# Side-chain replacements in a minibinder against elongation factor Tu

The target is elongation factor Tu from an unclassified Massilia, possibly a single domain of the protein.

Target sequence: MTIPSYHHITAKIRMLTPERGGRASPIPGGEFTGILAARGQQFSFRCRMPEGGLAPGVTATVDIEFMFPELALPFFKVLNEFTLWEGVTIGHGRVVKLPEA

Starting minibinder sequence: MSQREKAREIAARLRRRFPGLPMVIIPPGEPSEEYSQAEDQGIRRVVHIGSLILLARLSVEEIVRRAVEEIERLQREGPVLAIIREPEDLR

Predicted starting complex, target first:
């Protein structure tokens, strides 16, 4: 039985290199939780990282689910930009699409 | 109650509910080294509480209830870190 996956946006994210302040090690594959920031607001999120994880400097497309989607979604329209945050900015992203209603 | 006081009340309630939960309270505008230290301790699951829009739109009770639900869900899969960001109250 496959556990249903639910997501609120699809986004393309690029991890900063360590030289630019990003993580020194990859985000591991599988479920990842963290913080997205947009226009001065921060939103808790989760996503499934690709197998092999997400190394510094690498770009991936991921499906993102928010803890408070009703508050977050106005900040994450298609083409809106955001950052990933782990105490400092560790990456940047842009919304690619929203799921069908 | 100011949004800073609200954020601190949320933190206090979560500390009482989850006494062993690592929790970082971040002053406005500052990064937190505690986040990186939690990663070094193997904590991969983060719940962020205290964004300005969240504090403006929801009551302390609503925020705590949803945070408790999310923390309990994540704890089933491993250690969790809660982050509470204090907003600036004066504007």
């Amino acid at each position: 039985m496959t556990i249903p996956s639910y997501h609120h946006i699809t986004a393309k994210i690029r991890m900063l290199t360590p030289e630019r302040g990003g993580r020194a090690s990859p985000i591991p594959g599988g479920e990842f939780t963290g913080i997205l920031a947009a226009r001065g607001q921060q939103f808790s999120f989760r996503c499934r990282m690709p197998e092999g994880g997400l190394a510094p400097g690498v770009t991936a497309t991921v499906d993102i689910e928010f803890m408070f989607p009703e508050l977050a979604l106005p900040f994450f329209k298609v083409l809106n930009e955001f950052t990933l945050w782990e105490g400092v900015t560790i990456g940047h992203g842009r919304v690619v699409k929203l799921p069908e209603a | 109650m100011s949004q800073r006081e609200k954020a601190r009340e949320i933190a206090a309630r979560l500390r009482r509910r989850f006494p062993g939960l690592p929790m970082v309270i971040i002053p406005p505008g500052e990064p937190s080294e505690e986040y990186s230290q939690a990663e070094d301790q193997g904590i991969r699951r983060v719940v962020h509480i205290g964004s300005l829009i969240l504090l403006a739109r929801l009551s302390v009770e609503e925020i705590v209830r949803r945070a408790v639900e999310e923390i309990e869900r994540l704890q089933r899969e491993g250690p969790v870190l809660a982050i509470i960001r204090e907003p600036e109250d004066l504007r």

All structures and effects on binding described here are computed, and none is measured.

## Round 1: R44V

Predicted affinity after R44V is sharply reduced relative to the parent, the best design so far, which is retained. Binder R44, in the second strand, makes a backbone hydrogen bond to target T33, whereas the valine variant cannot be placed on the target with confidence. Valine could in principle make the same bond, so this contact does not explain the loss.

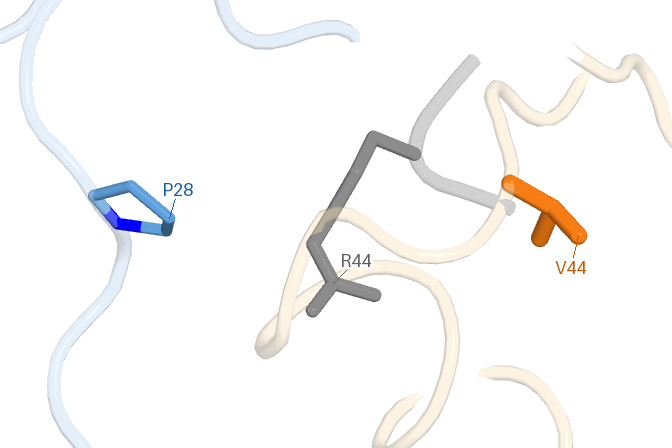
R44V laid onto the earlier pose near target P28, with the old side chain gray, the new one orange and target residues blue. Only one of the repeated predictions is pictured each time, with dashes for its possible hydrogen bonds; some don't hold up in repeat predictions, and the text doesn't count them.

## Round 2: V47F

Engineered into the parent, V47F roughly preserves predicted binding and is not adopted. Valine and phenylalanine at this strand position both rest against target M67. The ring apparently fits, but finds no new partner.

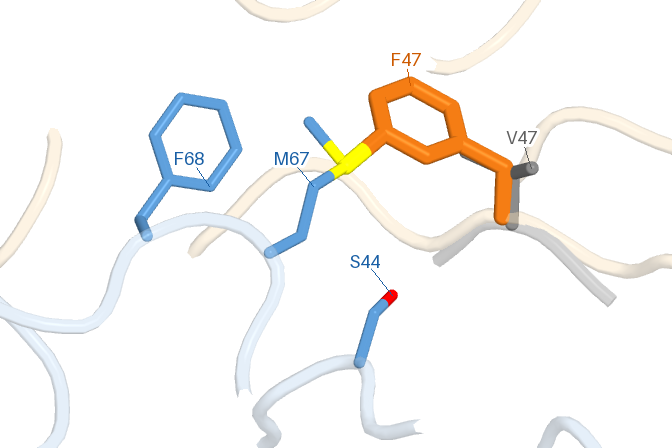
V47F with target S44, M67 and F68.

## Round 3: E39Q and V47F

Given E39Q and V47F together, the binder is predicted to bind better, and this variant becomes the parent. Binder E39, in the second helix, forms a salt bridge with target R23 but lies near the like-charged target E86. Glutamine gives up the bridge and hydrogen bonds to E86 and the target's T33 backbone, while binder F47 now reaches target F68 as well as M67.

Since V47F alone makes little difference, the gain points to E39Q, at least alongside F47. Exchanging repulsion for a hydrogen bond plausibly outweighs the lost bridge.

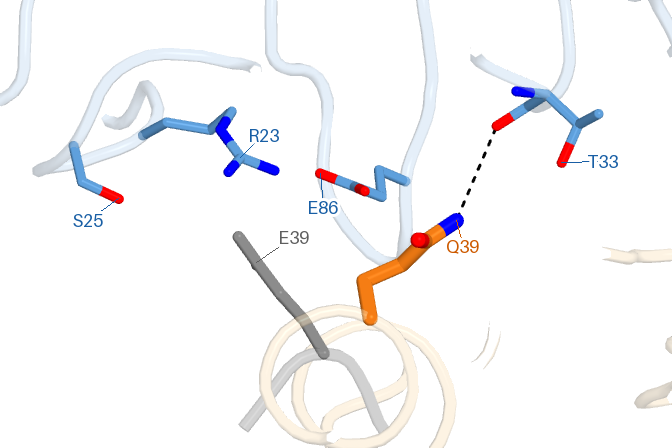
E39Q with target R23, S25, T33 and E86.

## Round 4: F47R and R73K

Following F47R and R73K, the binder is predicted to bind more weakly, so the parent stands. Binder F47 lies against target M67 and F68, and binder R73, in the fourth helix, sits near the like-charged target R46. The variant has no reliable pose. A charge may be poorly suited to the nonpolar patch at position 47, but the replacements cannot be separated.

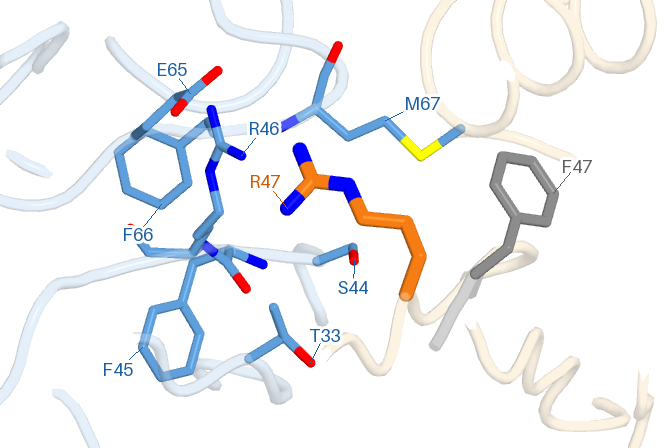
F47R with target T33, S44, R46 and M67 among the residues drawn.

## Round 5: E30P and R45E

Carrying E30P and R45E, the binder is expected to attach less firmly, and neither is kept. Loop position 30 moves from grazing target W85 to grazing G87 and V88, while strand position 45 stays in marginal contact with target T33. The clearer losses lie elsewhere: binder S32, S36 and Q39 lose hydrogen bonds to the backbone of target G87, E86 and T33, respectively. Either the rigid proline or the reversed charge could be unsettling this edge of the interface.

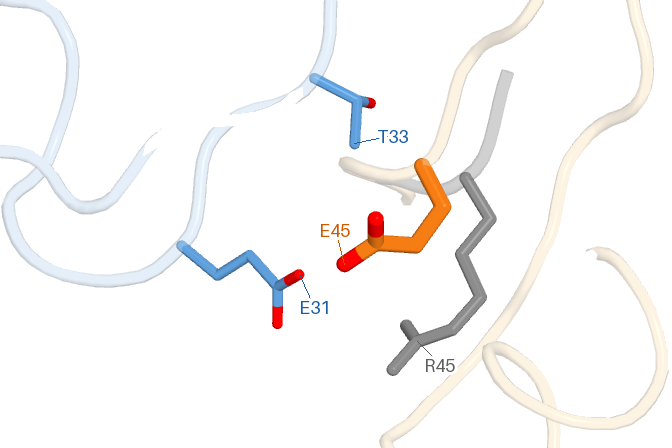
R45E with target E31 and T33.

## Round 6: F47Y and S51P

The pair F47Y and S51P is classed as affinity-reducing in the prediction and is discarded. Binder Y47 keeps phenylalanine's contact with target M67 but not with F68. In the loop before the third helix, proline presses against target Q42, which serine only brushes, while binder L52 and I53 stop packing against target Q41. The added hydroxyl and the constrained loop are both possible causes.

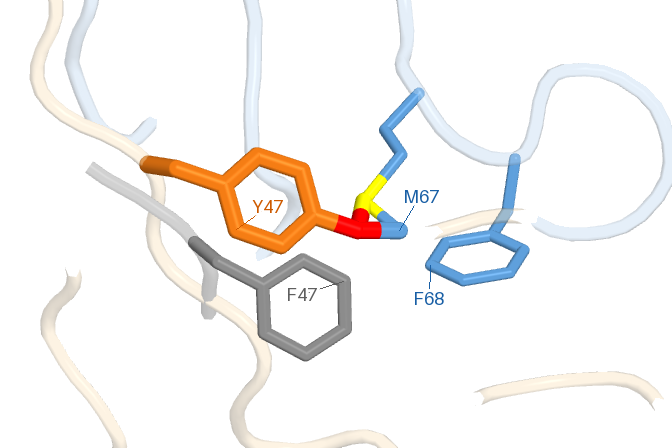
F47Y with target M67 and F68.

## Round 7: H48L

Predicted affinity after H48L is improved, and the replacement is carried forward. Binder H48, in the second strand, lies against target I35 and Q42 and makes a backbone hydrogen bond to S44, whereas leucine only skims S44. Binder L58 regains contact with target L71, but binder F47 loosens from target M67 and other contacts also lapse. The contacts therefore offer no clear explanation for the gain.

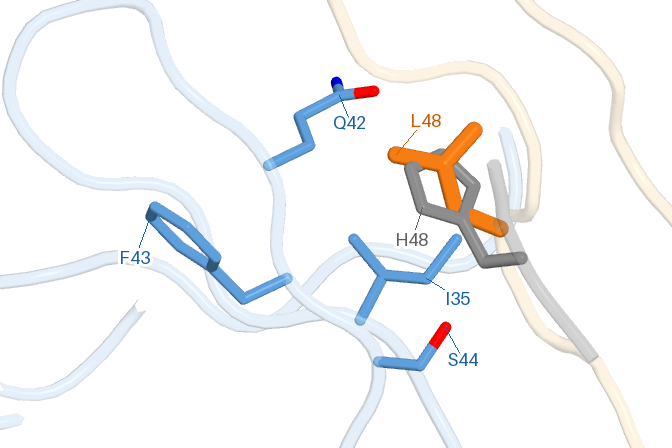
H48L with target I35, Q42, F43 and S44.

## Round 8: Q39E, R45Q and R66V

Introduced into the parent, Q39E, R45Q and R66V greatly loosen predicted binding and are dropped. Binder Q39 has no persistent contact in this parent, and glutamate restores the salt bridge to target R23. Binder Q45 gains a backbone hydrogen bond to target T33. In the fourth helix, V66 retains arginine's packing against target M67 and F68 but loses its hydrogen bond to the M67 backbone. The result agrees with the earlier preference for glutamine at 39, although no single replacement can be blamed.

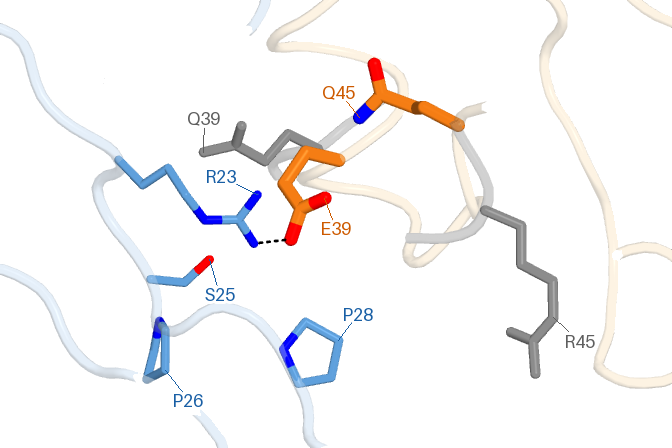
Q39E and R45Q, with the old binder laid onto the new pose, near target R23, S25, P26 and P28.

## Round 9: F47M and E70L

If given F47M and E70L, the binder is expected to bind worse, so the parent is unchanged. Binder M47 packs against target I35 and makes a backbone hydrogen bond to S44, residues that F47 only brushes. Binder L70, like the glutamate it replaces, contacts target M67. However, binder R73 loses its salt bridge to target E31, and binder R66 trades its bond to the target's M67 backbone for a bridge to target E70. This polar rearrangement may cost more than methionine gains.

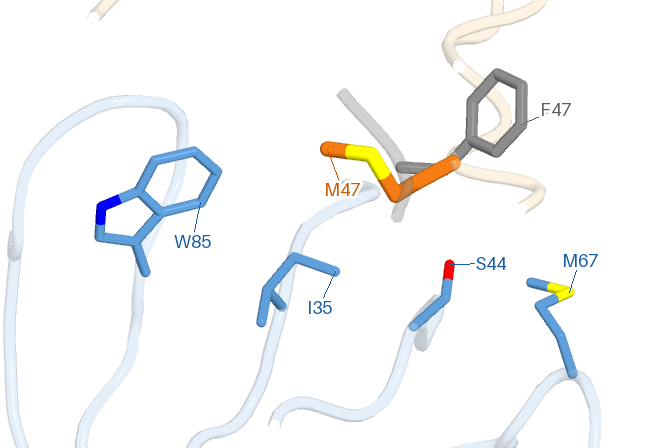
F47M with target I35, S44, M67 and W85.

## Round 10: L54E

Following L54E, modelled binding is weaker, and leucine is retained. This residue of the binder's third helix lies against target F68 and L71 both before and after the replacement. The likely difference is chemical: a carboxylate beside these hydrocarbon side chains sheds water without gaining a polar partner.

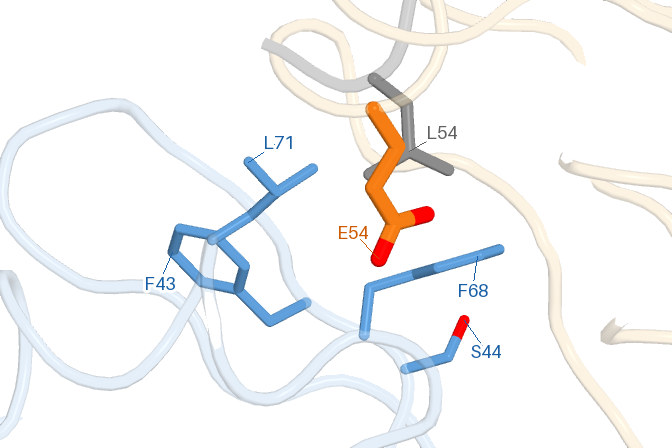
L54E with target F43, S44, F68 and L71.

## Round 11: S51N

Carrying S51N, the binder is predicted to hold the target less firmly, and serine stays. Asparagine turns a glancing contact with target Q42 into a hydrogen bond to its backbone. Binder S36 also gains a bond to the target's E86 backbone, while binder R66 loses its bond to target M67. The added bonds bring no net benefit, perhaps because this loop is better served by a small, unconstrained residue.

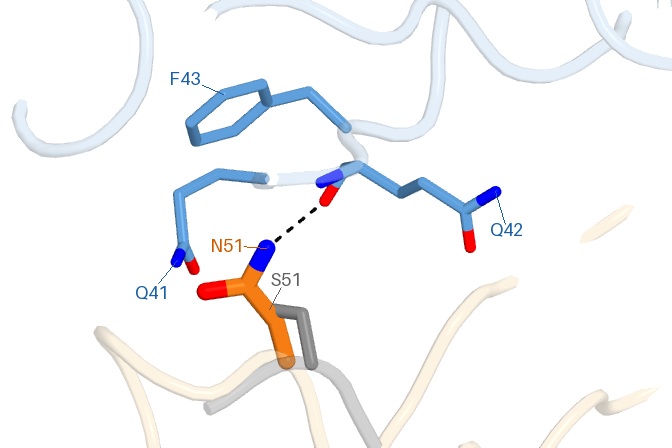
S51N with target Q41, Q42 and F43.

## Round 12: Q39A, R44E and L52F

The prediction marks Q39A, R44E and L52F together as affinity-reducing, and they are set aside. Binder position 39 has no lasting contact before or after, and E44 merely approaches target T33, where R44 now makes no stable contact. In the third helix, F52 packs against target Q41 more fully than leucine does. Binder R66 again exchanges its bond to target M67 for a bridge to target E70, but the contacts do not identify which replacement is costly.

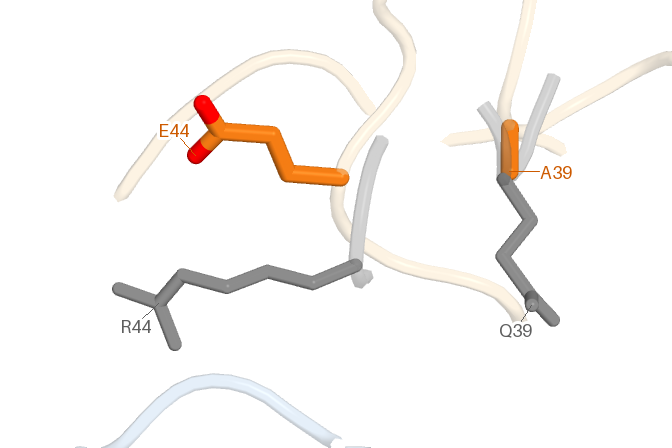
Q39A and R44E, with the old binder laid onto the new pose and no target residue close enough to be drawn.

## Round 13: I53L, A67P and E70Q

Predicted affinity after I53L, A67P and E70Q is essentially unchanged, and the parent is kept. Binder L53 retains isoleucine's contact with target F75 but loses F43. In the fourth helix, P67 meets target M67, where alanine has no regular partner, while Q70 largely withdraws from that methionine. Small gains and losses may be cancelling.

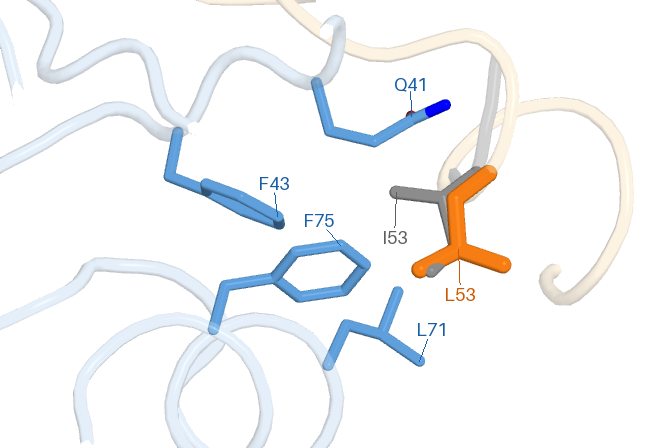
I53L with target Q41, F43, L71 and F75.

## Round 14: R66L

Built into the parent, R66L loosens predicted binding and is not taken forward. Binder R66 lies across target M67 and F68 and hydrogen bonds to the M67 backbone, whereas leucine keeps only the F68 contact. The position appears to suit a long side chain whose aliphatic stem covers both residues and whose charged tip can remain in a polar setting.

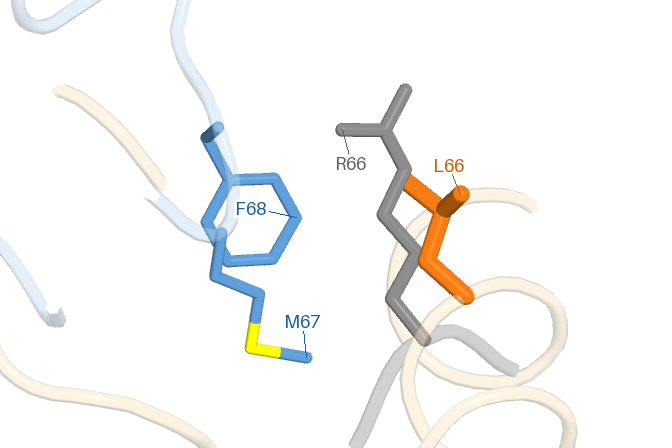
R66L with target M67 and F68.

## Round 15: P31E, I49A and R66K

Given P31E, I49A and R66K, the binder is predicted to bind far better, and this variant becomes the parent. Neither binder P31 nor I49 has a persistent target contact. Now E31, in a binder loop, rests on target V88, and A49, in the second strand, nestles against target I35, Q42 and F43 with a backbone hydrogen bond to S44. Binder K66 still covers target M67 and F68, without arginine's hydrogen bond.

The neighbouring residues also change partners. Binder F47 lies against target T33, G34, I35, W85 and E86 and bonds to S44 through its backbone, while binder L48 reaches target F68. Binder S36 and Q39 pack against target R23 and P28, respectively. The small alanine may let the strand settle closer to the target, though none of the replacements is tested alone.

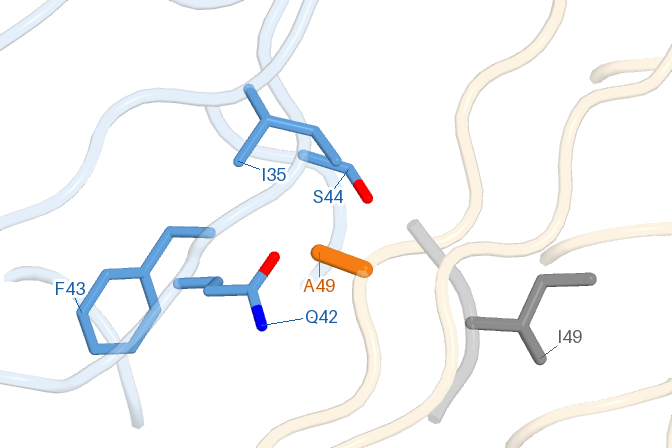
I49A with target I35, Q42, F43 and S44.

## Round 16: F47P and S51Q

Following F47P and S51Q, the binder is predicted to bind much more weakly, and the parent stands. Binder P47 keeps contact with target T33, G34 and I35 and the backbone bond to S44, but cannot match phenylalanine's reach to W85 and E86. Binder Q51 packs against target Q42 and F43 and bonds to their backbone, where serine makes only light contact. Binder S36 and D40 lose their hold on target R23 and S25. Removing the ring, placing proline in a strand and enlarging residue 51 could each contribute.

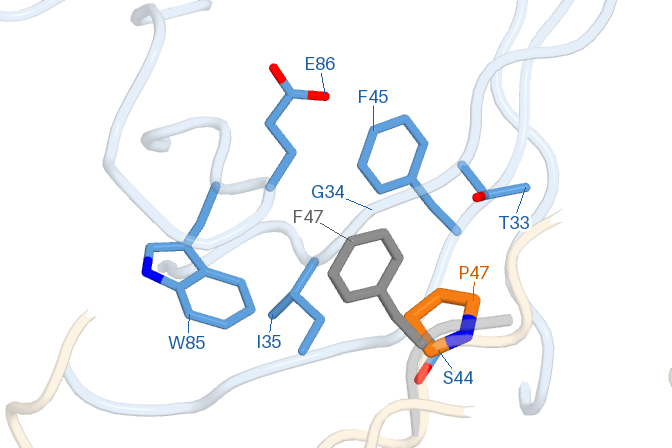
F47P with target T33, G34, I35, S44, F45, W85 and E86.

## Round 17: L58F

Carrying L58F, the binder is expected to attach about as firmly as the parent, which is retained. Both side chains at this loop position meet target F68 and L71. Binder A49 gains packing against target S44 while binder L48 loses target F68, suggesting that the extra bulk redistributes contact without improving it.

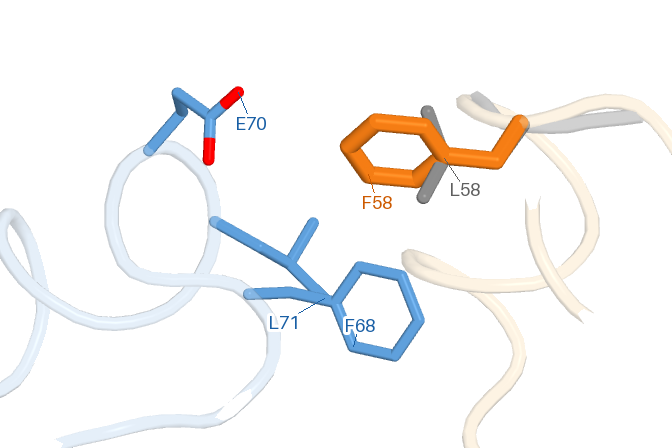
L58F with target F68, E70 and L71.

## Round 18: I63W

I63W is classed as affinity-reducing in the prediction and is not kept. In the fourth helix, tryptophan contacts target F68 just as isoleucine does. However, binder L48 shifts from target F68 to M67, and binder G50 loses its backbone hydrogen bond to target Q42, although binder S51 gains contacts with target Q41 and Q42. The large indole may crowd the strand out of its preferred position.

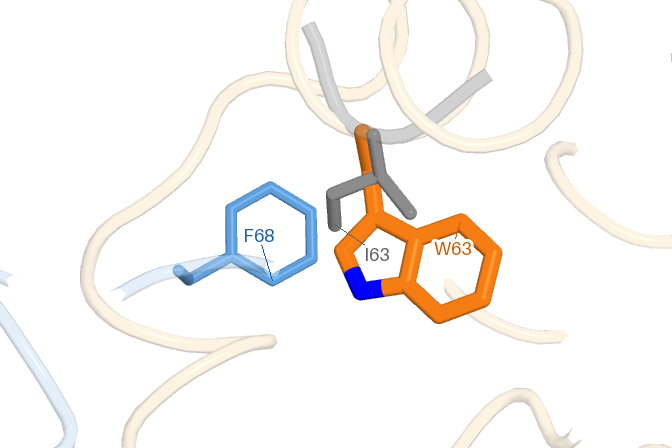
I63W with target F68.

## The resulting design

The best design is that of round 15, which carries P31E, E39Q, V47F, H48L, I49A and R66K. It has a confidently modelled interface and is predicted to bind far better than the starting minibinder.

Final sequence: MSQREKAREIAARLRRRFPGLPMVIIPPGEESEEYSQAQDQGIRRVFLAGSLILLARLSVEEIVRKAVEEIERLQREGPVLAIIREPEDLR

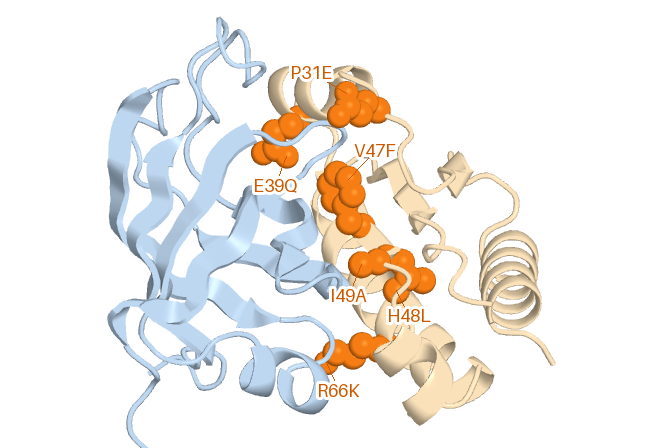
The whole final complex, with the target pale blue, the binder pale orange and side chains that differ from the start as orange spheres.

## What the predictions favor

At the centre, the predictions favor a binder strand whose backbone hydrogen bonds to target T33, Q42 and S44. In the best design, it presents phenylalanine at 47 toward target I35 and W85, leucine at 48 toward F68, and a small alanine at 49, whose benefit is seen only in combination.

The target's hydrophobic surface of M67, F68, L71 and F75 is well served by medium-sized nonpolar side chains at binder positions 53, 54, 58 and 63, with a long arginine or lysine at 66. At the polar margins, neutral glutamine is preferred to glutamate at binder position 39. The final model also pairs binder D40, R45, E70 and R73 with target R23, E86, R46 and E31, respectively.

The predictions argue against glutamate at binder position 54, tryptophan at 63, leucine at 66, valine at 44 and asparagine at 51. Proline or glutamine at 51, and arginine or proline at 47, are also suspect, though they appear only alongside other replacements. An added hydrogen bond or a larger side chain does not by itself improve predicted binding to this target.